# Side-chain replacements in a nanobody against ribosomal protein uL10

The target was large ribosomal subunit protein uL10 from Synergistota, possibly a single domain of it.

Target sequence: MPTKAKEQSVEQLVEMLGRSDGVFICEYRGLTVKKMTDIRSRVRKAGGEMKVAKNTLMRLALQRVGMPTVDPYEQGPNVYVFAYGDVAAVAKALRDYSKEKGNEALIIKGGVMGKDLLNKDQVMAIADLPSKEVLIAQVVGTIAAPLRGLVTVLSGPARGLVTCLSQIKDKKENAA

Starting nanobody, numbered sequentially along the chain: EVQLVESGGGLVQAGGSLRLSCVASGIGASLIVMAWYRQPPGNERDWVATITRRGTGYADSVKGRFTVSRDNAKNTLYLQMNSLEPEDTATYYCWDQRRKIWGQGTLVTVSS

Co-folded model of the target and the binder:
């Protein structure tokens, strides 16, 4: 039975998960407070939120919402990055930050979209997808109806998209 | 301001069923992250079930017997309780987790 304080923490994580379209898992040790504040700001601007949370409490929260647990990524402390709507924009913010000089301590471990676990390479590939806002603008400029159809395709076949991105990664590796 | 009103509680024999309702009313009422809790007599509130657009989850003590659902058009959260046991006797509360709002509760008494 969780204590009252632990129950409140799990409830907060459940609320964040319930609003999210994707979650990324990152190592953050070695980042200064200034650098951590900077990445939080960039994630917020991309439509996400970062939260340092105990892995055991996040596991409980994932179970409460019926999402997969993230067992492969539970080695060491994590910051969890919640994407609210534009998953690609949040992934891009994390990737771009991690590649800037001096920011190597931010390490993307993986993520969760829908019912699927993602590895680091899959998260990096998601960062290259068009932003939700760009997709909306293209669709609205052509036909007003299809944001919901496009979101359904991305949500429904997230596993298929992840498989496709893995195949592209494998091709790039073989071509080297 | 959003208000939550539970209904559907009552006295039921062990093995029976009840369906609880929780109606959310007020400006901005929506059922994004909702839960059921229960408070057995003389005890603290315990989590029962959660529903979000990502899925549902249940406490181990009620898995397979209880089903949470919602009707967003009516802003109503439901808890279908089957195979009730005397240990399920409690006041059941609807919880809007985003707004941190409790309903007033509805009493369920399960007799042996």
């Amino acid at each position: 039975m969780p204590t009252k304080a632990k129950e409140q923490s799990v409830e907060q994580l459940v609320e964040m998960l319930g609003r999210s379209d994707g979650v990324f898992i990152c190592e953050y040790r070695g980042l200064t407070v200034k650098k951590m504040t900077d990445i939080r700001s960039r994630v917020r601007k991309a439509g996400g939120e970062m939260k340092v949370a105990k892995n055991t409490l996040m596991r409980l929260a994932l179970q409460r919402v019926g999402m997969p647990t993230v067992d492969p990524y539970e080695q060491g402390p994590n910051v969890y990055v919640f994407a609210y709507g534009d998953v690609a924009a949040v992934a891009k913010a994390l990737r771009d930050y991690s590649k800037e000089k001096g920011n190597e301590a931010l390490i993307i471990k993986g993520g969760v979209m829908g019912k699927d676990l993602l590895n680091k390479d899959q998260v990096m590939a998601i960062a290259d997808l068009p932003s939700k806002e760009v997709l909306i603008a293209q669709v609205v400029g052509t036909i007003a109806a299809p944001l919901r159809g496009l979101v359904t395709v991305l949500s429904g076949p997230a596993r298929g998209l992840v498989t496709c991105l893995s195949q592209i990664k494998d091709k790039k590796e073989n071509a080297a | 301001e959003v208000q939550l009103v539970e209904s559907g509680g009552g006295l039921v024999q062990a093995g029976g069923s009840l369906r609880l309702s929780c109606v959310a009313s007020g400006i901005g009422a929506s059922l994004i992250v909702m839960a059921w809790y229960r408070q057995p007599p003389g005890n603290e509130r315990d989590w029962v079930a959660t529903i979000t657009r990502r899925g549902t989850g249940y406490a181990d003590s009620v898995k397979g017997r209880f089903t949470v659902s919602r009707d967003n058009a009516k802003n109503t959260l439901y808890l279908q309780m089957n195979s009730l046991e005397p240990e399920d006797t409690a006041t059941y509360y609807c919880w809007d987790q985003r707004r941190k709002i409790w309903g007033q509760g509805t009493l369920v008494t399960v007799s042996s």

All structures and changes in binding described here were predicted by computation, not measured.

## Step 1: G57N

Binder G57, in CDR2, made a backbone-to-backbone hydrogen bond with R64, in a target helix. G57N probably impaired binding severely and was dropped. No reliable pose emerged, so the cause was uncertain, but glycine may have allowed a close approach that a side chain obstructed.

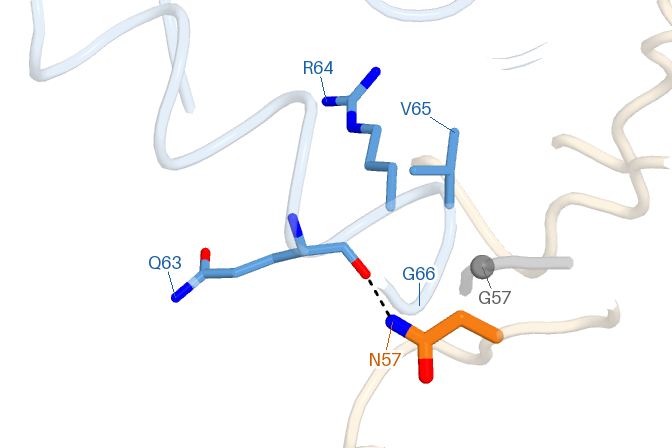
G57N near target Q63, R64, V65 and G66, with the old side chain gray, the new one orange and target residues blue. Dashes in these pictures mark polar contacts in a single prediction; some don't hold up in repeat predictions, and the text doesn't count them.

## Step 2: R98Y

Binder R98, in CDR3, rested against the target's helical E15. With R98Y in place, the target was predicted to be engaged about as well as by the parent sequence, which was retained. Tyrosine touched both E15 and R19 of the target, and the even result suggested that a positive charge was unnecessary here.

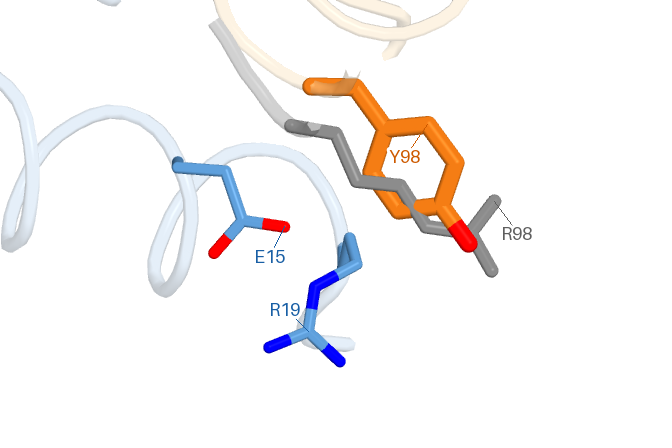
R98Y with target E15 and R19.

## Step 3: G57W

This replacement put the bulkiest side chain on the glycine that bonded to target R64. The complex was expected to form far less readily, and G57W was discarded. The variant could not be placed with confidence; plausibly, there was no room for an indole ring.

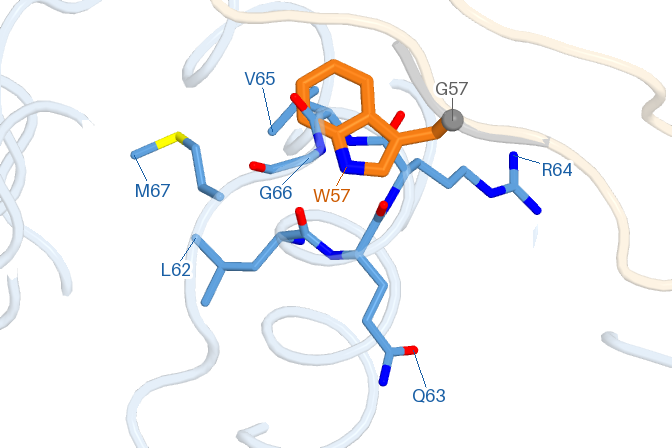
G57W, laid onto the earlier design's pose, with target L62 through M67.

## Step 4: Q97F

Binder Q97, in CDR3, lay against target E11 and V14 and hydrogen-bonded to the E11 backbone. Versus the parent sequence, Q97F bound better in the prediction, and it became the new parent sequence.

Phenylalanine gave up the hydrogen bond but covered E11, V14 and E15, while binder R54 gained a hydrogen bond to target S20. The ring probably suited the nonpolar surface formed by the valine and the carbon stems of the glutamates.

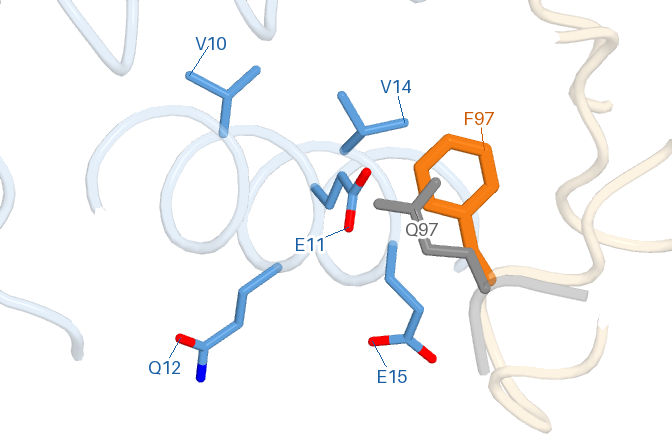
Q97F with target V10, E11, Q12, V14 and E15.

## Step 5: G57T

Threonine introduced a small, branched side chain where binder G57 met the backbone of target R64. The result was likely a far poorer binder than the parent sequence and was not kept.

T57 hydrogen-bonded to the R64 backbone and touched R64 and V65. Binder Y37 also bonded to R64, while binder R54 lost its bond to target S20. The added contacts apparently could not pay for fitting a side chain here.

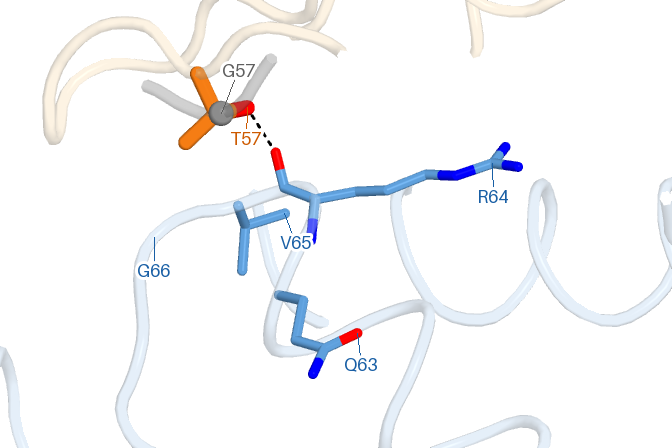
G57T with target Q63 through G66.

## Step 6: G57Q

Glutamine offered a longer, flexible side chain in place of the glycine bonded to target R64. G57Q probably weakened binding greatly and was set aside.

Q57 lay against target R64, V65 and G66 without the backbone bond. Binder V33 lost contact with target V14, and binder R54 exchanged its bond to S20 for one to the L17 backbone, suggesting that the binder had shifted to make room.

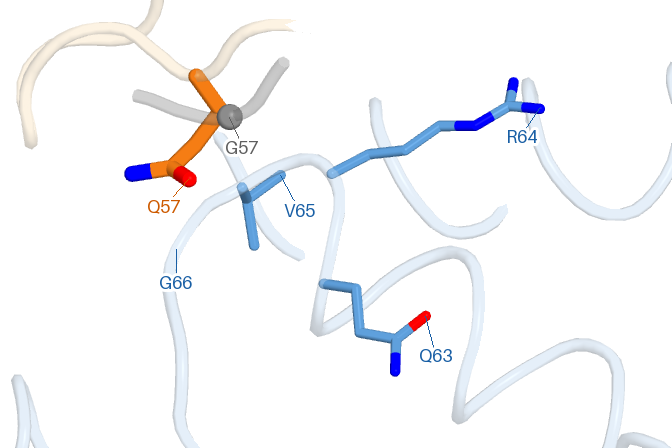
G57Q with target Q63 through G66.

## Step 7: G57L

Leucine brought a purely hydrocarbon side chain to the same backbone contact with target R64. With G57L in place, predicted engagement was far worse, and the parent sequence stood. No dependable pose was found, but the resemblance to the polar replacements pointed to size or backbone shape rather than polarity.

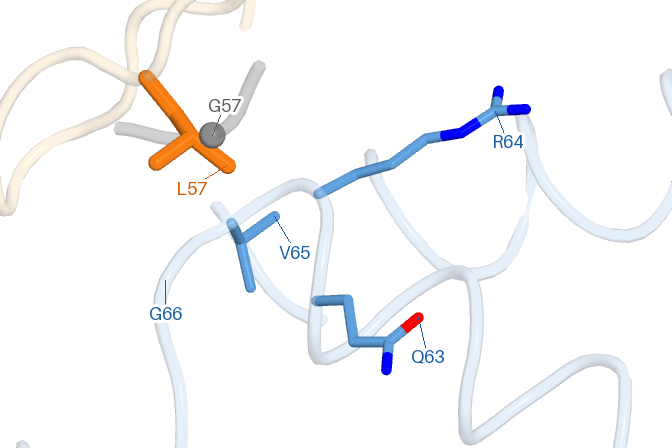
G57L with target Q63 through G66.

## Step 8: T50M

Binder T50, in CDR2, only grazed target V14, R64 and V65. After T50M, the complex was expected to form much less readily, so threonine stayed. Without a trustworthy pose the reason remained open, although the longer methionine may have crowded the space between the proteins.

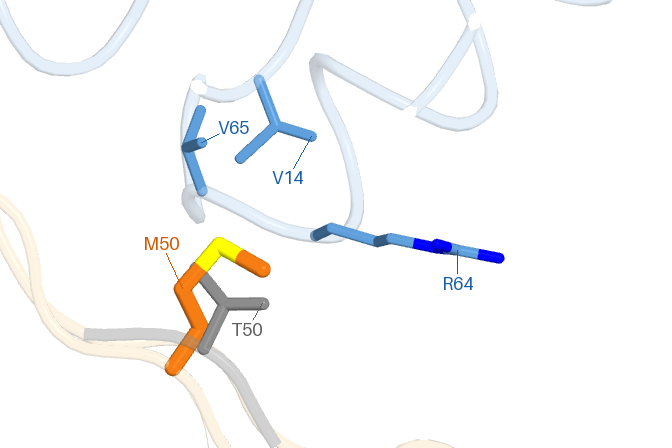
T50M with target V14, R64 and V65.

## Step 9: F97R

Binder F97 covered target E11, V14 and E15. Versus the parent sequence, F97R was computed to bind far worse and was rejected.

Arginine hydrogen-bonded to the E11 backbone and touched E11, Q12 and E15, but left V14. Binder R54 also lost its bond to target S20. Despite the nearby glutamates, no salt bridge appeared, and nonpolar coverage seemed more valuable than opposite charge.

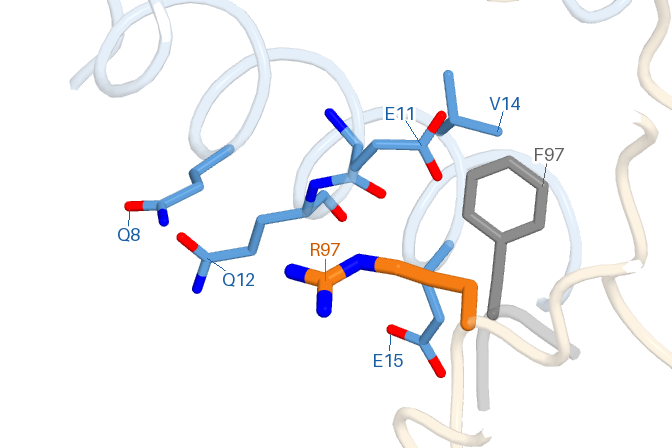
F97R with target Q8, E11, Q12, V14 and E15.

## Step 10: G57K

Lysine placed a long, positive side chain on the glycine that bonded to target R64. G57K likely made a much poorer binder and was not carried forward.

K57 touched target R64, V65 and G66 but lacked the backbone bond, while binder R54 gained a bond to the target's L17 backbone. Repulsion from R64 was possible, but bulk better explained the similar losses with neutral residues.

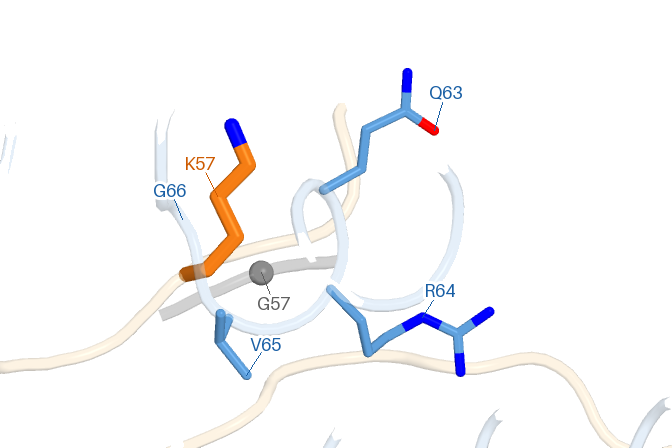
G57K with target Q63 through G66.

## Step 11: T56Y

Binder T56, in CDR2, made only slight contact with target R64, V65 and G66. T56Y probably made little difference to binding, and the parent sequence was unchanged.

Y56 formed a backbone-to-backbone hydrogen bond with V65. Binder R54 gained a salt bridge to target D21 but lost contact with M67, and binder R53 and R54 both lost bonds to target S20. These changes may have offset one another.

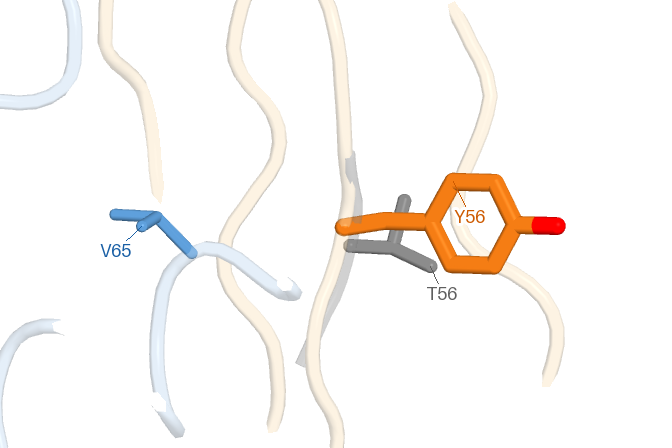
T56Y with target V65.

## Step 12: V33T

Binder V33, in CDR1, sat against target V14 and G18. With V33T in place, the target was engaged better in the model, and this variant became the parent sequence.

Threonine, similar in shape but more polar, only brushed those residues. Binder R53 and R54 gained hydrogen bonds to the target backbone at G18 and L17, respectively. R54 lost a bond to S20 and contact with M67, and binder G57 lost its bond to R64. The local contacts did not explain the gain, which may have come from CDR2 settling differently.

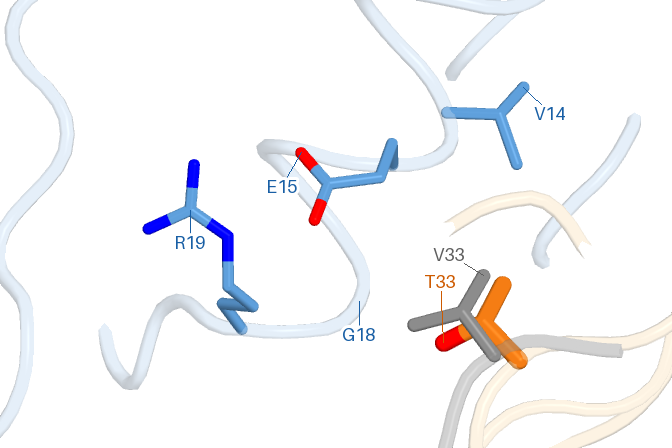
V33T with target V14, E15, G18 and R19.

## Step 13: T52I

Binder T52, in CDR2, lay against target G18 and V65. After T52I, the complex was expected to form about as readily, and the replacement was not adopted.

Isoleucine kept both contacts, and binder G57 regained its bond to target R64. However, binder R53 lost bonds to the target backbone at G18 and R19, as did binder R54 at L17. Either branched side chain seemed adequate for this patch.

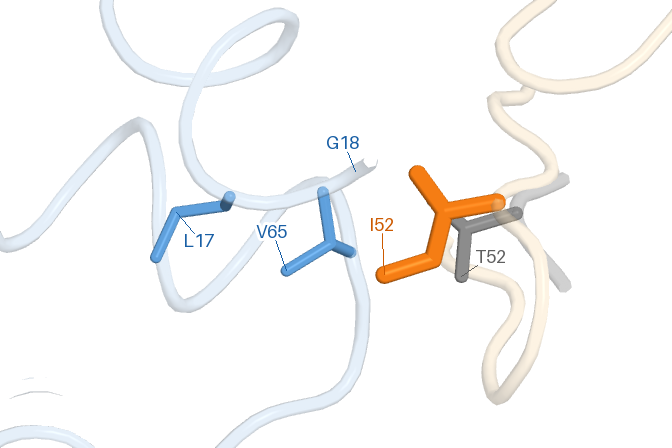
T52I with target L17, G18 and V65.

## Step 14: R53K

Binder R53, in CDR2, hydrogen-bonded to the target backbone at G18, R19 and S20 and formed a salt bridge with D21, in a strand. Versus the parent sequence, R53K was predicted to bind about equally well, and arginine was retained. Lysine kept only the salt bridge, suggesting that charge mattered more than the backbone bonds.

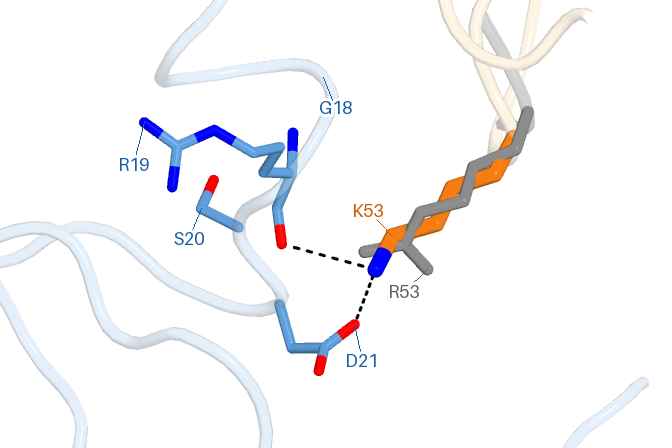
R53K with target G18 through D21.

## Step 15: F97I

Isoleucine replaced the binder ring that covered target E11, V14 and E15. The variant was likely on par with the parent sequence, which kept F97.

I97 contacted only E15. Elsewhere, binder Y37, R54 and G55 gained contacts with target E7, M67 and V65, respectively, while binder T52 left V65 and R54 lost its bond to the L17 backbone. A smaller hydrophobic residue apparently sufficed, perhaps helped by this readjustment.

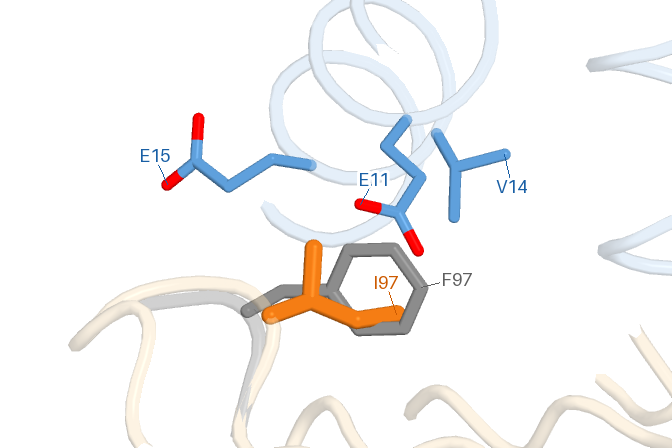
F97I with target E11, V14 and E15, the old binder laid onto the new pose.

## Step 16: R54H

Binder R54, in CDR2, hydrogen-bonded to the target backbone at L17 and S20. R54H probably left binding much the same and was not taken up.

Histidine preserved those bonds, touched target M67 and added a backbone hydrogen bond to target K115. Binder T50 and G57 also gained contacts with target R64. Hydrogen bonding, rather than arginine's length or charge, appeared sufficient here.

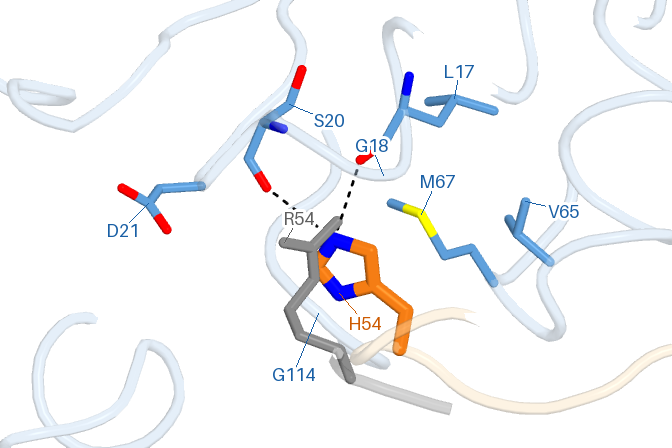
R54H with target L17, G18, S20, D21, V65, M67 and G114.

## Step 17: G57T

In the parent sequence now carrying T33, binder G57 only skimmed target Q63 through G66. With G57T in place, predicted engagement was worse, though less drastically than in step 5, and glycine remained.

T57 touched R64 and bonded to its backbone, and binder R54 reached target M67. Binder T52, however, left target G18, and R53 lost its bond to the R19 backbone. A side chain here again seemed to disturb the rest of CDR2.

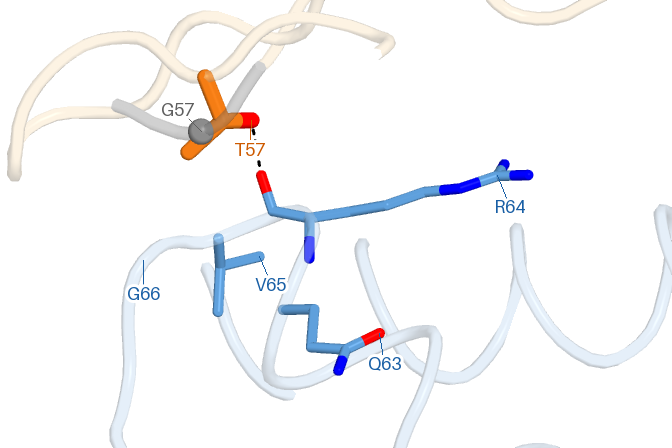
G57T with target Q63 through G66.

## The final design

The best design carried V33T + Q97F. It was predicted to bind far better than the starting nanobody, with moderate confidence in the modelled interface.

Final sequence: EVQLVESGGGLVQAGGSLRLSCVASGIGASLITMAWYRQPPGNERDWVATITRRGTGYADSVKGRFTVSRDNAKNTLYLQMNSLEPEDTATYYCWDFRRKIWGQGTLVTVSS

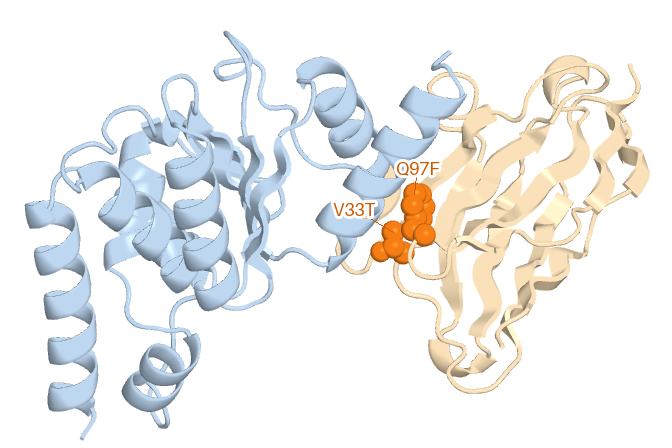
The final complex, with the target pale blue, the binder pale orange and the side chains that differ from the start as orange spheres.

## What the predictions favored against this target

On the target helix bearing E11, V14 and E15, the predictions favored a hydrophobic residue at binder position 97. Phenylalanine surpassed glutamine, and isoleucine later matched phenylalanine. Threonine was preferred to valine at binder position 33, for reasons that remained unclear.

Around target L17 through D21, the models supported a positive residue at binder position 53 and a hydrogen-bonding one, arginine or histidine, at 54. Threonine or isoleucine served at 52, against target G18 and V65, and tyrosine was tolerated at 56 and 98. Binder Y37 bonded to target E7, E11 and R64, while binder D46, W47 and W95 rested against target M1, R64 and E11, respectively, but none of these positions was varied.

The predictions argued against arginine at binder position 97, methionine at 50 and, most consistently, every replacement tried at 57. Beside target R64, they favored glycine even when a side chain added contacts.